Designing a nanobody against a Rab-GAP TBC domain

The target is a Rab-GAP TBC domain-containing protein from Rhodosorus marinus, and the sequence used here may cover just one of its domains.

Target sequence: MGDFYVMKMSQVRVYLNVHSYLLQAEIPDVYYHFKRHKVNPDLYMVNWVMSLFSKTTPLELTCRLWDVLLLDGDVGIFRIALGLIKHIAKVFTRCNQDECLHLLTKYPMYENNDEVIASVRSVSLSKRKFNKVVSKCKSEMRKGETVS

Starting nanobody: QVQLVESGGGSVQAGGSLRLSCAASGYTDSILVMGWFRQAPGKEREGVAALRIIPGETYYADSVKGRFTVSLDNAKNTVYLQMNSLKPEDTALYYCAALRPPPEDYLGPEEYDYWGQGTQVTVSA

Structure prediction before any mutation:
């Protein structure tokens, strides 16, 4: 959360890579579909984090997601992002790039937000697992960086 | 909640034309497909035409291809069905429908989530 608001380019890239890694592990069909259709995390994750999902989701759902953030902190951001995608995974895999970005920008309203929250809570992501993935992504980025 | 309201139905003689309108309101941002269906008395509801909004692909039943055209006015959230060269066989209650995910069968009525109340089209010989 704090790193996005400081907007250090290298730290933002770490968190985008963390999201990508977790997306592949949790929802591999969507991960490969987004890769194939060039739906990169930088097209949606920054806006999701900057607004705390408030510009993407309807008000009632946003308020319930904020309860998750209060309990989970930074891990909660990633759990929510994965849960929102997971809930409509079958829709994404039938969509082209523009349709995917439309849904990621204007998350579909559902009659029962309980199902969306259940999807968020179903994401298997502990603080320990999150920290391991962060460390892995930082290490991989350092191998690819050129010191000038 | 999505609400669909059809209009433009009526009676015409064979060979005539009608344009149906379907106004969509409510939570329409998630709608990716709009369709037109019809049901004659004693028959099952059948797909007539459909529009995949992005990138604007259209689909038609063989029985109406070349005679019917589906289109969208994004500014009014309104889908149209232009029906030309109407035949008595086209007499039916016409429904507008909307769907969130793109389907495998664009003309399959079981794929669609939201439905209008229908507008009657009657084509006399």
């Amino acid at each position: 959360m704090g790193d996005f608001y400081v907007m250090k380019m290298s730290q933002v890239r770490v968190y985008l890579n963390v999201h990508s890694y977790l997306l592949q592990a949790e929802i591999p069909d969507v991960y490969y579909h987004f890769k194939r259709h060039k739906v990169n995390p930088d097209l949606y994750m920054v806006n999701w984090v900057m607004s705390l999902f408030s510009k993407t989701t309807p008000l009632e759902l946003t308020c319930r997601l904020w309860d998750v953030l209060l309990l989970d902190g930074d891990v909660g951001i990633f759990r929510i992002a994965l849960g929102l995608i997971k809930h409509i995974a079958k829709v994404f895999t039938r969509c082209n790039q523009d349709e995917c970005l439309h849904l990621l920008t204007k998350y579909p309203m559902y009659e029962n937000n309980d199902e969306v929250i259940a999807s968020v809570r179903s994401v298997s992501l502990s603080k320990r697992k999150f920290n391991k993935v962060v460390s892995k992504c930082k290490s991989e980025m350092r191998k690819g960086e050129t010191v000038s | 909640q999505v609400q669909l309201v059809e209009s433009g139905g009526g009676s015409v003689q064979a060979g005539g034309s009608l344009r149906l309108s379907c106004a969509a309101s409510g939570y329409t941002d998630s709608i990716l497909v709009m369709g037109w269906f019809r049901q004659a008395p004693g028959k099952e509801r059948e797909g007539v035409a459909a529009l995949r909004i992005i990138p604007g692909e259209t689909y038609y039943a063989d029985s109406v291809k070349g005679r019917f055209t589906v289109s969208l006015d994004n500014a009014k959230n309104t889908v149209y069905l232009q029906m030309n060269s109407l035949k008595p066989e086209d007499t039916a209650l016409y429904y507008c429908a909307a769907l969130r995910p793109p389907p495998e069968d664009y003309l399959g009525p079981e794929e669609y989530d939201y439905w209008g109340q229908g507008t009657q089209v009657t084509v006399s010989a």

Residues are numbered sequentially along each chain, with no antibody numbering scheme. The target's site combines helical residues (V91, R94, D98, E99, H102 and L103) with loop residues (C95, N96 and the stretch from K106 to E111). All structures and binding outcomes described here come from computation, not from measurement.

At the start, the nanobody's CDR1 lies along target P108 and M109, CDR2 meets N96, D98 and E99, and CDR3 reaches R94 and Y110. Each mutant is compared with the baseline, the best design up to that point. Mutations are always in the nanobody.

What does D29N, in CDR1, do to the starting design? Prediction: affinity is higher. Binder D29 has only a backbone hydrogen bond to target H102. N29 keeps it, adds hydrogen bonds to the backbone of target K106, Y107 and M109, and rests against P108. An amide can donate hydrogen bonds where a carboxylate cannot, which probably suits this loop's exposed backbone. D29N joins the baseline.

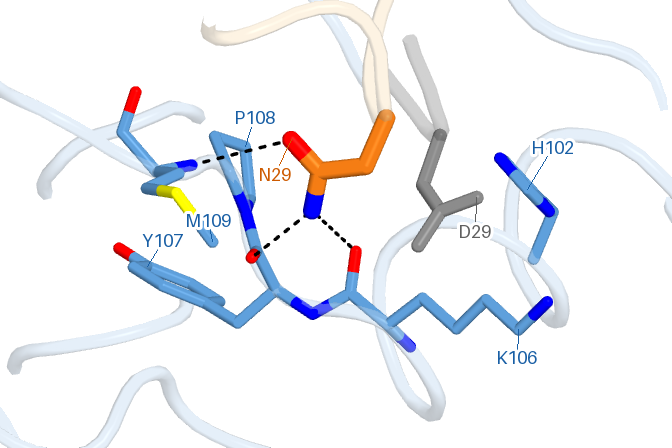
D29N, with the old side chain in gray, the new one in orange, and target H102, K106, Y107, P108 and M109 in blue. Here and below, any dashes link polar atoms that lie close in one sampled model; only those that persist from model to model count as bonds in the text.

What happens with S30G, the next position in CDR1? Prediction: the modelled interaction gets stronger. Binder S30 lies against target P108, whereas G30 only grazes L103 and P108. Neighbouring N29 rearranges, losing its hydrogen bonds to H102 and to the K106 and M109 backbone, but settling against K106 and M109 and forming a new backbone-to-backbone bond with M109. Glycine's small size and flexibility may allow this closer fit. S30G is kept.

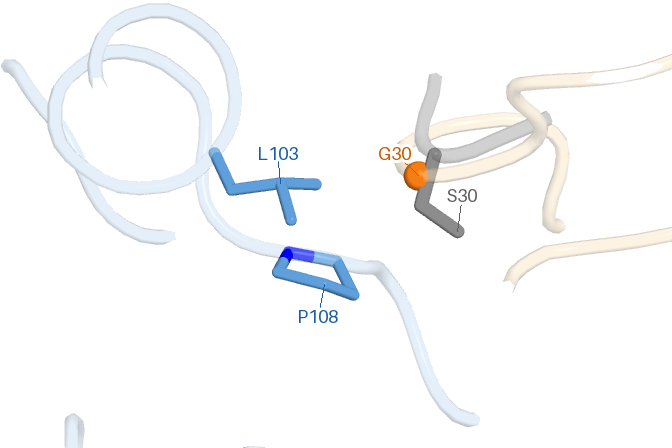
S30G beside target L103 and P108.

How does P103Q, in CDR3, fare? Prediction: the mutant is a far poorer binder. Binder P103 makes only glancing contact with target R94, yet with glutamine the nanobody cannot be placed reliably. So little contact does not explain the loss, but proline restricts the backbone and may hold CDR3 in shape. The baseline stands.

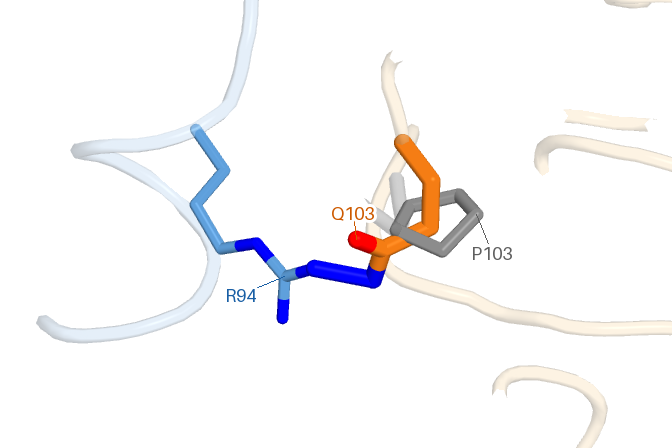
P103Q near target R94.

What about an aromatic ring there, P103Y? Prediction: binding is much less likely, by the model. The light touch on target R94 again gives way to an uncertain placement. Since a flexible amide and a large ring fare alike, the likely common cause is the missing proline. P103 stays.

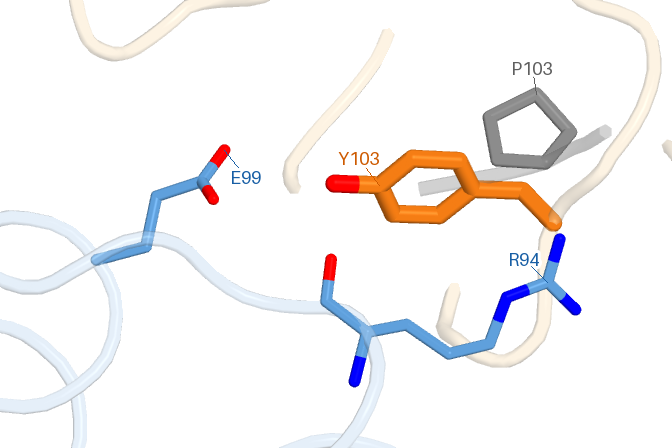
P103Y laid onto the earlier design's pose, with target R94 and E99.

What comes of P101F+E104D, both in CDR3? Prediction: the modelled interface improves. Binder P101 contacts target V91, while F101 covers both V91 and R94. D104, like E104, just brushes R94. Elsewhere, binder L32 loses contact with target E99, and binder R100 with Y110. The ring may pair well with valine and arginine's hydrocarbon stem, but the two mutations' effects cannot be separated. Both enter the baseline.

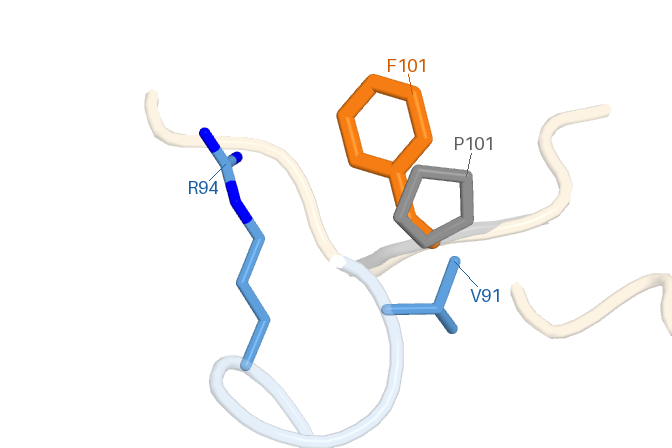
P101F with target V91 and R94.

What is the effect of Y27H+R52L, in CDR1 and CDR2? Prediction: affinity is far lower. In the baseline, binder Y27 lies across target M109, Y110 and E111, while binder R52 forms a salt bridge with E99 and a hydrogen bond to the R94 backbone. The mutant has no dependable binding position. Leucine can make neither of arginine's polar contacts, a plausible cause, though histidine may contribute. Neither mutation is kept.

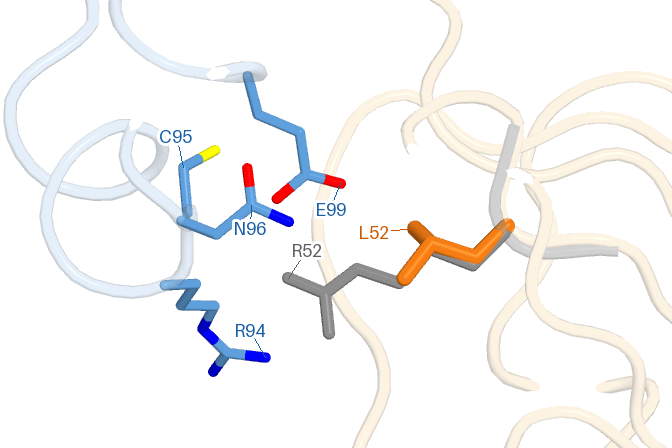
R52L laid onto the earlier design's pose, with target R94, C95, N96 and E99.

Back in CDR1, what does N29Y do? Prediction: the modelled interaction gets much weaker. Binder N29 nestles against target K106, P108 and M109, bonded to M109 backbone to backbone. With tyrosine the model finds no convincing arrangement, perhaps because a ring cannot fit where the two backbones approach so closely. N29 is retained.

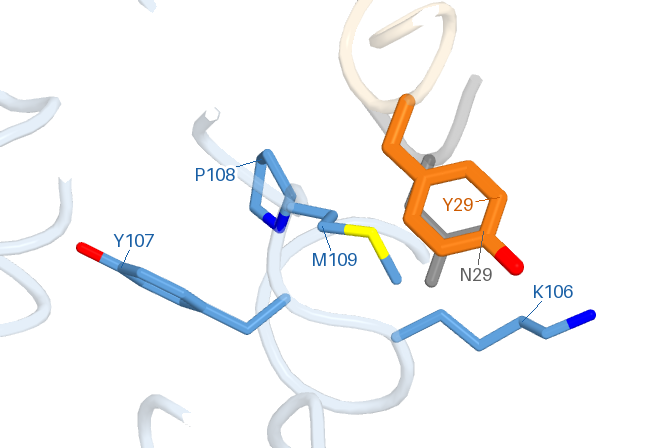
N29Y beside target K106, Y107, P108 and M109.

How does N29F+P55W, spanning CDR1 and CDR2, compare? Prediction: this is a much poorer binder. Binder N29 fits against the target's K106 to M109 loop and P55 skims N96, but the mutant's placement is unreliable. Crowding at 29 would agree with the tyrosine result, although tryptophan's share is unknown. The pair is discarded.

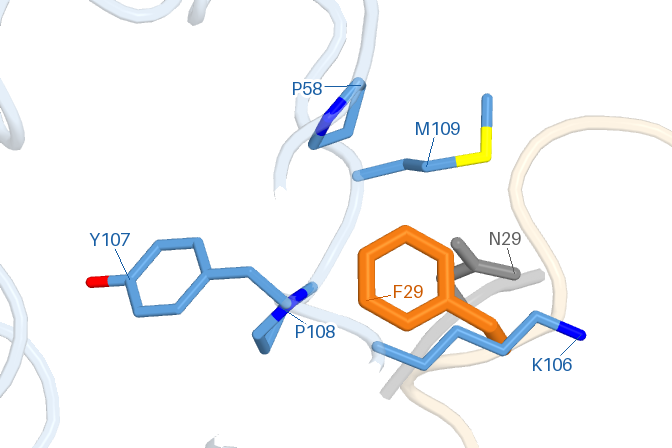
N29F laid onto the earlier design's pose, with target P58, K106, Y107, P108 and M109.

What if two starting residues return, in N29D+F101P? Prediction: the modelled interface deteriorates sharply. Binder D29 gains a salt bridge with target K106 and still contacts P108 and M109, but the backbone bond to M109 disappears. P101 keeps V91 and loses R94, while binder L32 shifts from target L103 to E99. The new charge pair apparently cannot offset these losses, and either mutation could be responsible. The baseline is unchanged.

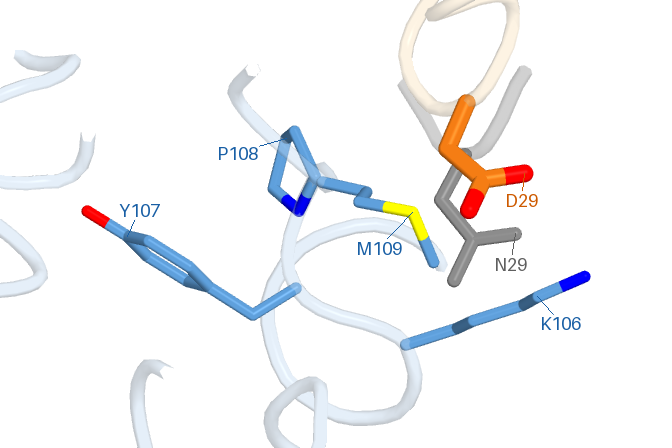
N29D with target K106, Y107, P108 and M109.

Where does N29F+R52V, in CDR1 and CDR2, lead? Prediction: by the model, the nanobody is far less likely to bind. No trustworthy complex emerges. Phenylalanine puts bulk where binder N29 meets the target loop, and valine cannot reproduce binder R52's bonds to target E99 and the R94 backbone. Either might be enough, and both are dropped.

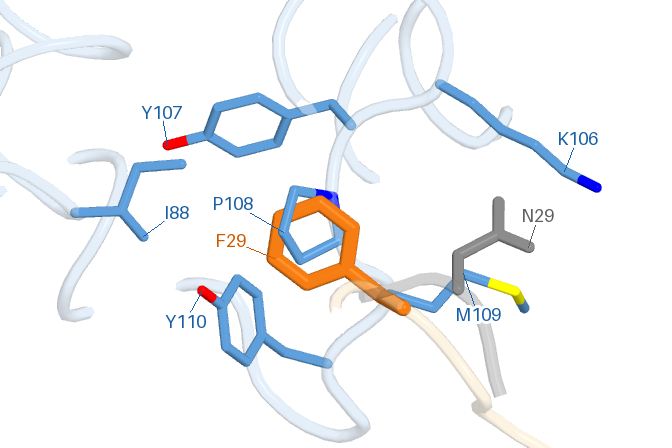
N29F laid onto the earlier design's pose, with target I88 and the K106 to Y110 stretch.

What does Y27K, in CDR1, change? Prediction: affinity is about the same. Binder K27 lies along target M109, Y110 and E111 just as tyrosine does, with no salt bridge to E111. Lysine's long hydrocarbon stem seems able to stand in for the ring. With nothing gained, Y27 stays.

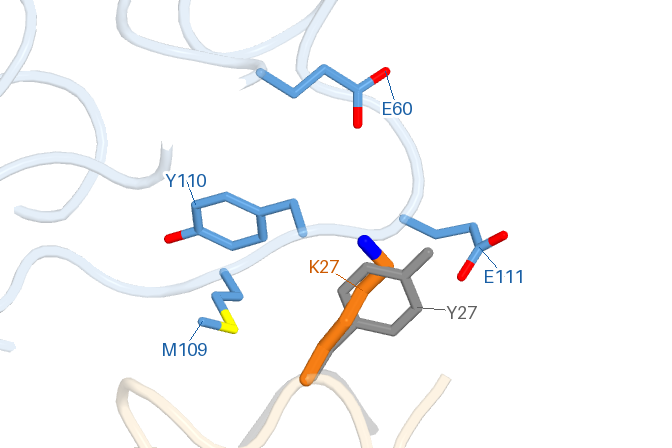
Y27K with target E60, M109, Y110 and E111.

What follows from F101V+D104Q, in CDR3? Prediction: the mutant is a better binder. Binder V101 keeps phenylalanine's contact with target R94 but loses V91, and Q104 is as marginal to R94 as D104. The contacts do not explain the gain. A ring is evidently unnecessary at 101, but the benefit could come from the compact valine, the removal of a negative charge, or both. The pair is carried forward.

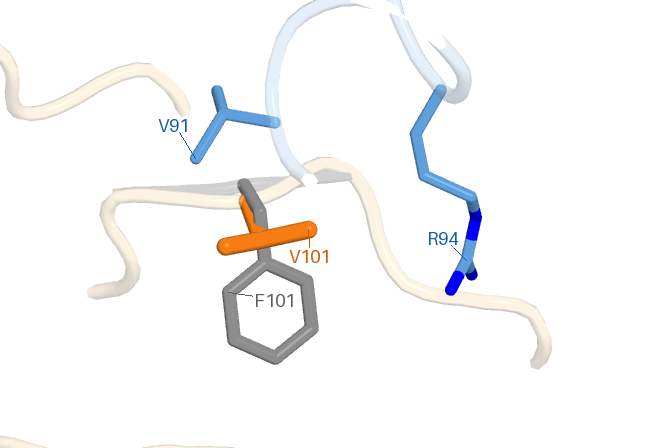
F101V beside target V91 and R94.

How does N29W, in CDR1, turn out? Prediction: affinity is much lower. Binder N29's close fit against target K106, P108 and M109 is replaced by an unresolved binding position. Every aromatic tried here accompanies a large loss, which suggests too little room. The baseline keeps N29.

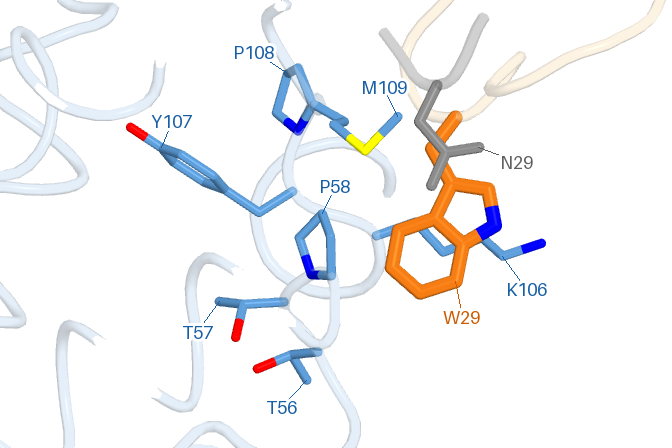
N29W with target T56, T57, P58 and the K106 to M109 stretch.

What about T28S, also in CDR1? Prediction: the modelled interaction is essentially unchanged. Binder T28 only brushes target M109, and S28 has no consistent target contact. The methyl group that is lost probably contributes little. T28 remains.

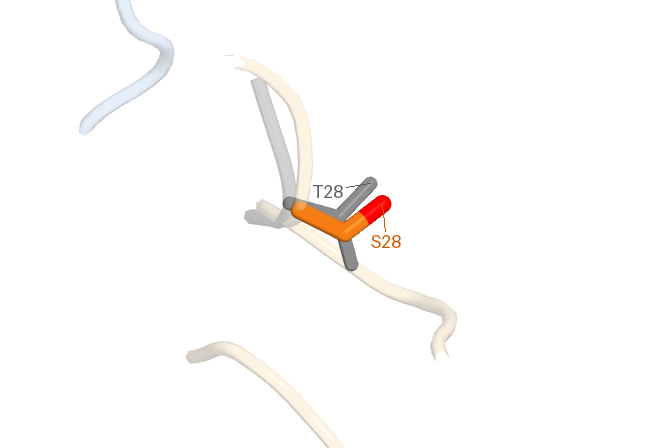
T28S, with no target residue close enough to be drawn.

What results from L32K+I54Y, in CDR1 and CDR2? Prediction: the modelled interface deteriorates badly. In the baseline, binder L32 rests on target L103, and binder I54 sits against D98, E99 and H102 with a backbone hydrogen bond to N96. The mutant cannot be positioned with confidence. Lysine brings charge to a hydrophobic contact and tyrosine may crowd the helix, but neither is tested alone. Both are left out.

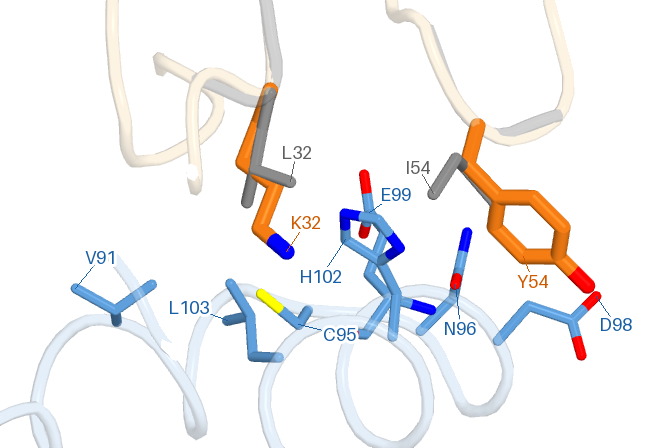
L32K+I54Y laid onto the earlier design's pose, with target residues including N96, D98, E99, H102 and L103.

What does N29D do by itself in CDR1? Prediction: the modelled interaction gets weaker. Binder D29 again forms a salt bridge with target K106 and stays against M109, but loses P108 and the backbone bond to M109. Binder L32 leaves target L103, while binder Q1 gains contact with E111. The charge may pull CDR1 out of its close fit, consistent with the earlier preference for asparagine. The mutation is not adopted.

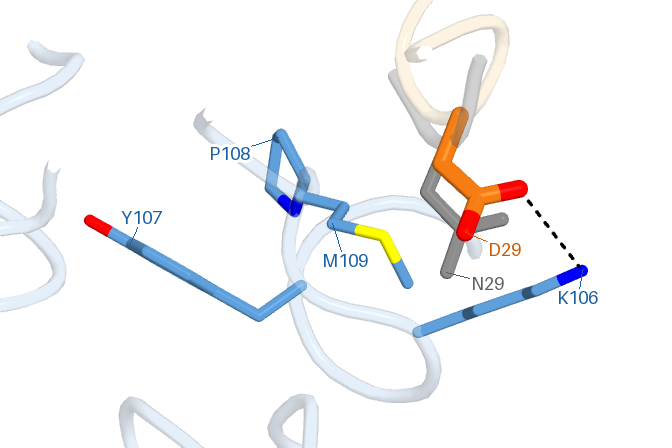
N29D near target K106, Y107, P108 and M109.

The best design overall is the baseline reached with F101V+D104Q. Relative to the start it carries D29N+S30G+P101V+E104Q, and it is a far better predicted binder with a confidently modelled interface.

Final nanobody: QVQLVESGGGSVQAGGSLRLSCAASGYTNGILVMGWFRQAPGKEREGVAALRIIPGETYYADSVKGRFTVSLDNAKNTVYLQMNSLKPEDTALYYCAALRVPPQDYLGPEEYDYWGQGTQVTVSA

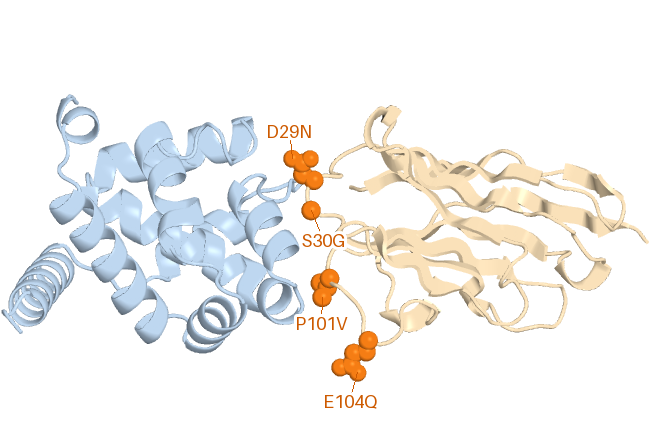
The whole final complex, with the target in pale blue, the nanobody in pale orange and the side chains that differ from the start as orange spheres.

Against the target's K106 to E111 loop, the predictions favor a small, neutral amide at binder 29 followed by glycine at 30, with the backbone of 29 bonded to target M109. Binder R100 also hydrogen-bonds to the M109 backbone. Position 27 covers M109 to E111 with either tyrosine or lysine, and 28 accepts threonine or serine.

Along the helical part of the site, the favored design has hydrophobic L32 on target L103, positively charged R52 paired with E99, and branched I54 against D98, E99 and H102. These are changed only in double mutants, so their individual importance is inferred. At target R94, the predictions favor nonpolar V101, in combination with Q104, next to binder P102, which contacts R94 and C95 and makes a backbone hydrogen bond with R94.

The predictions argue most clearly against an aromatic ring or a negative charge at binder 29, even when that charge makes a salt bridge, and against replacing binder P103, however little of the target it touches.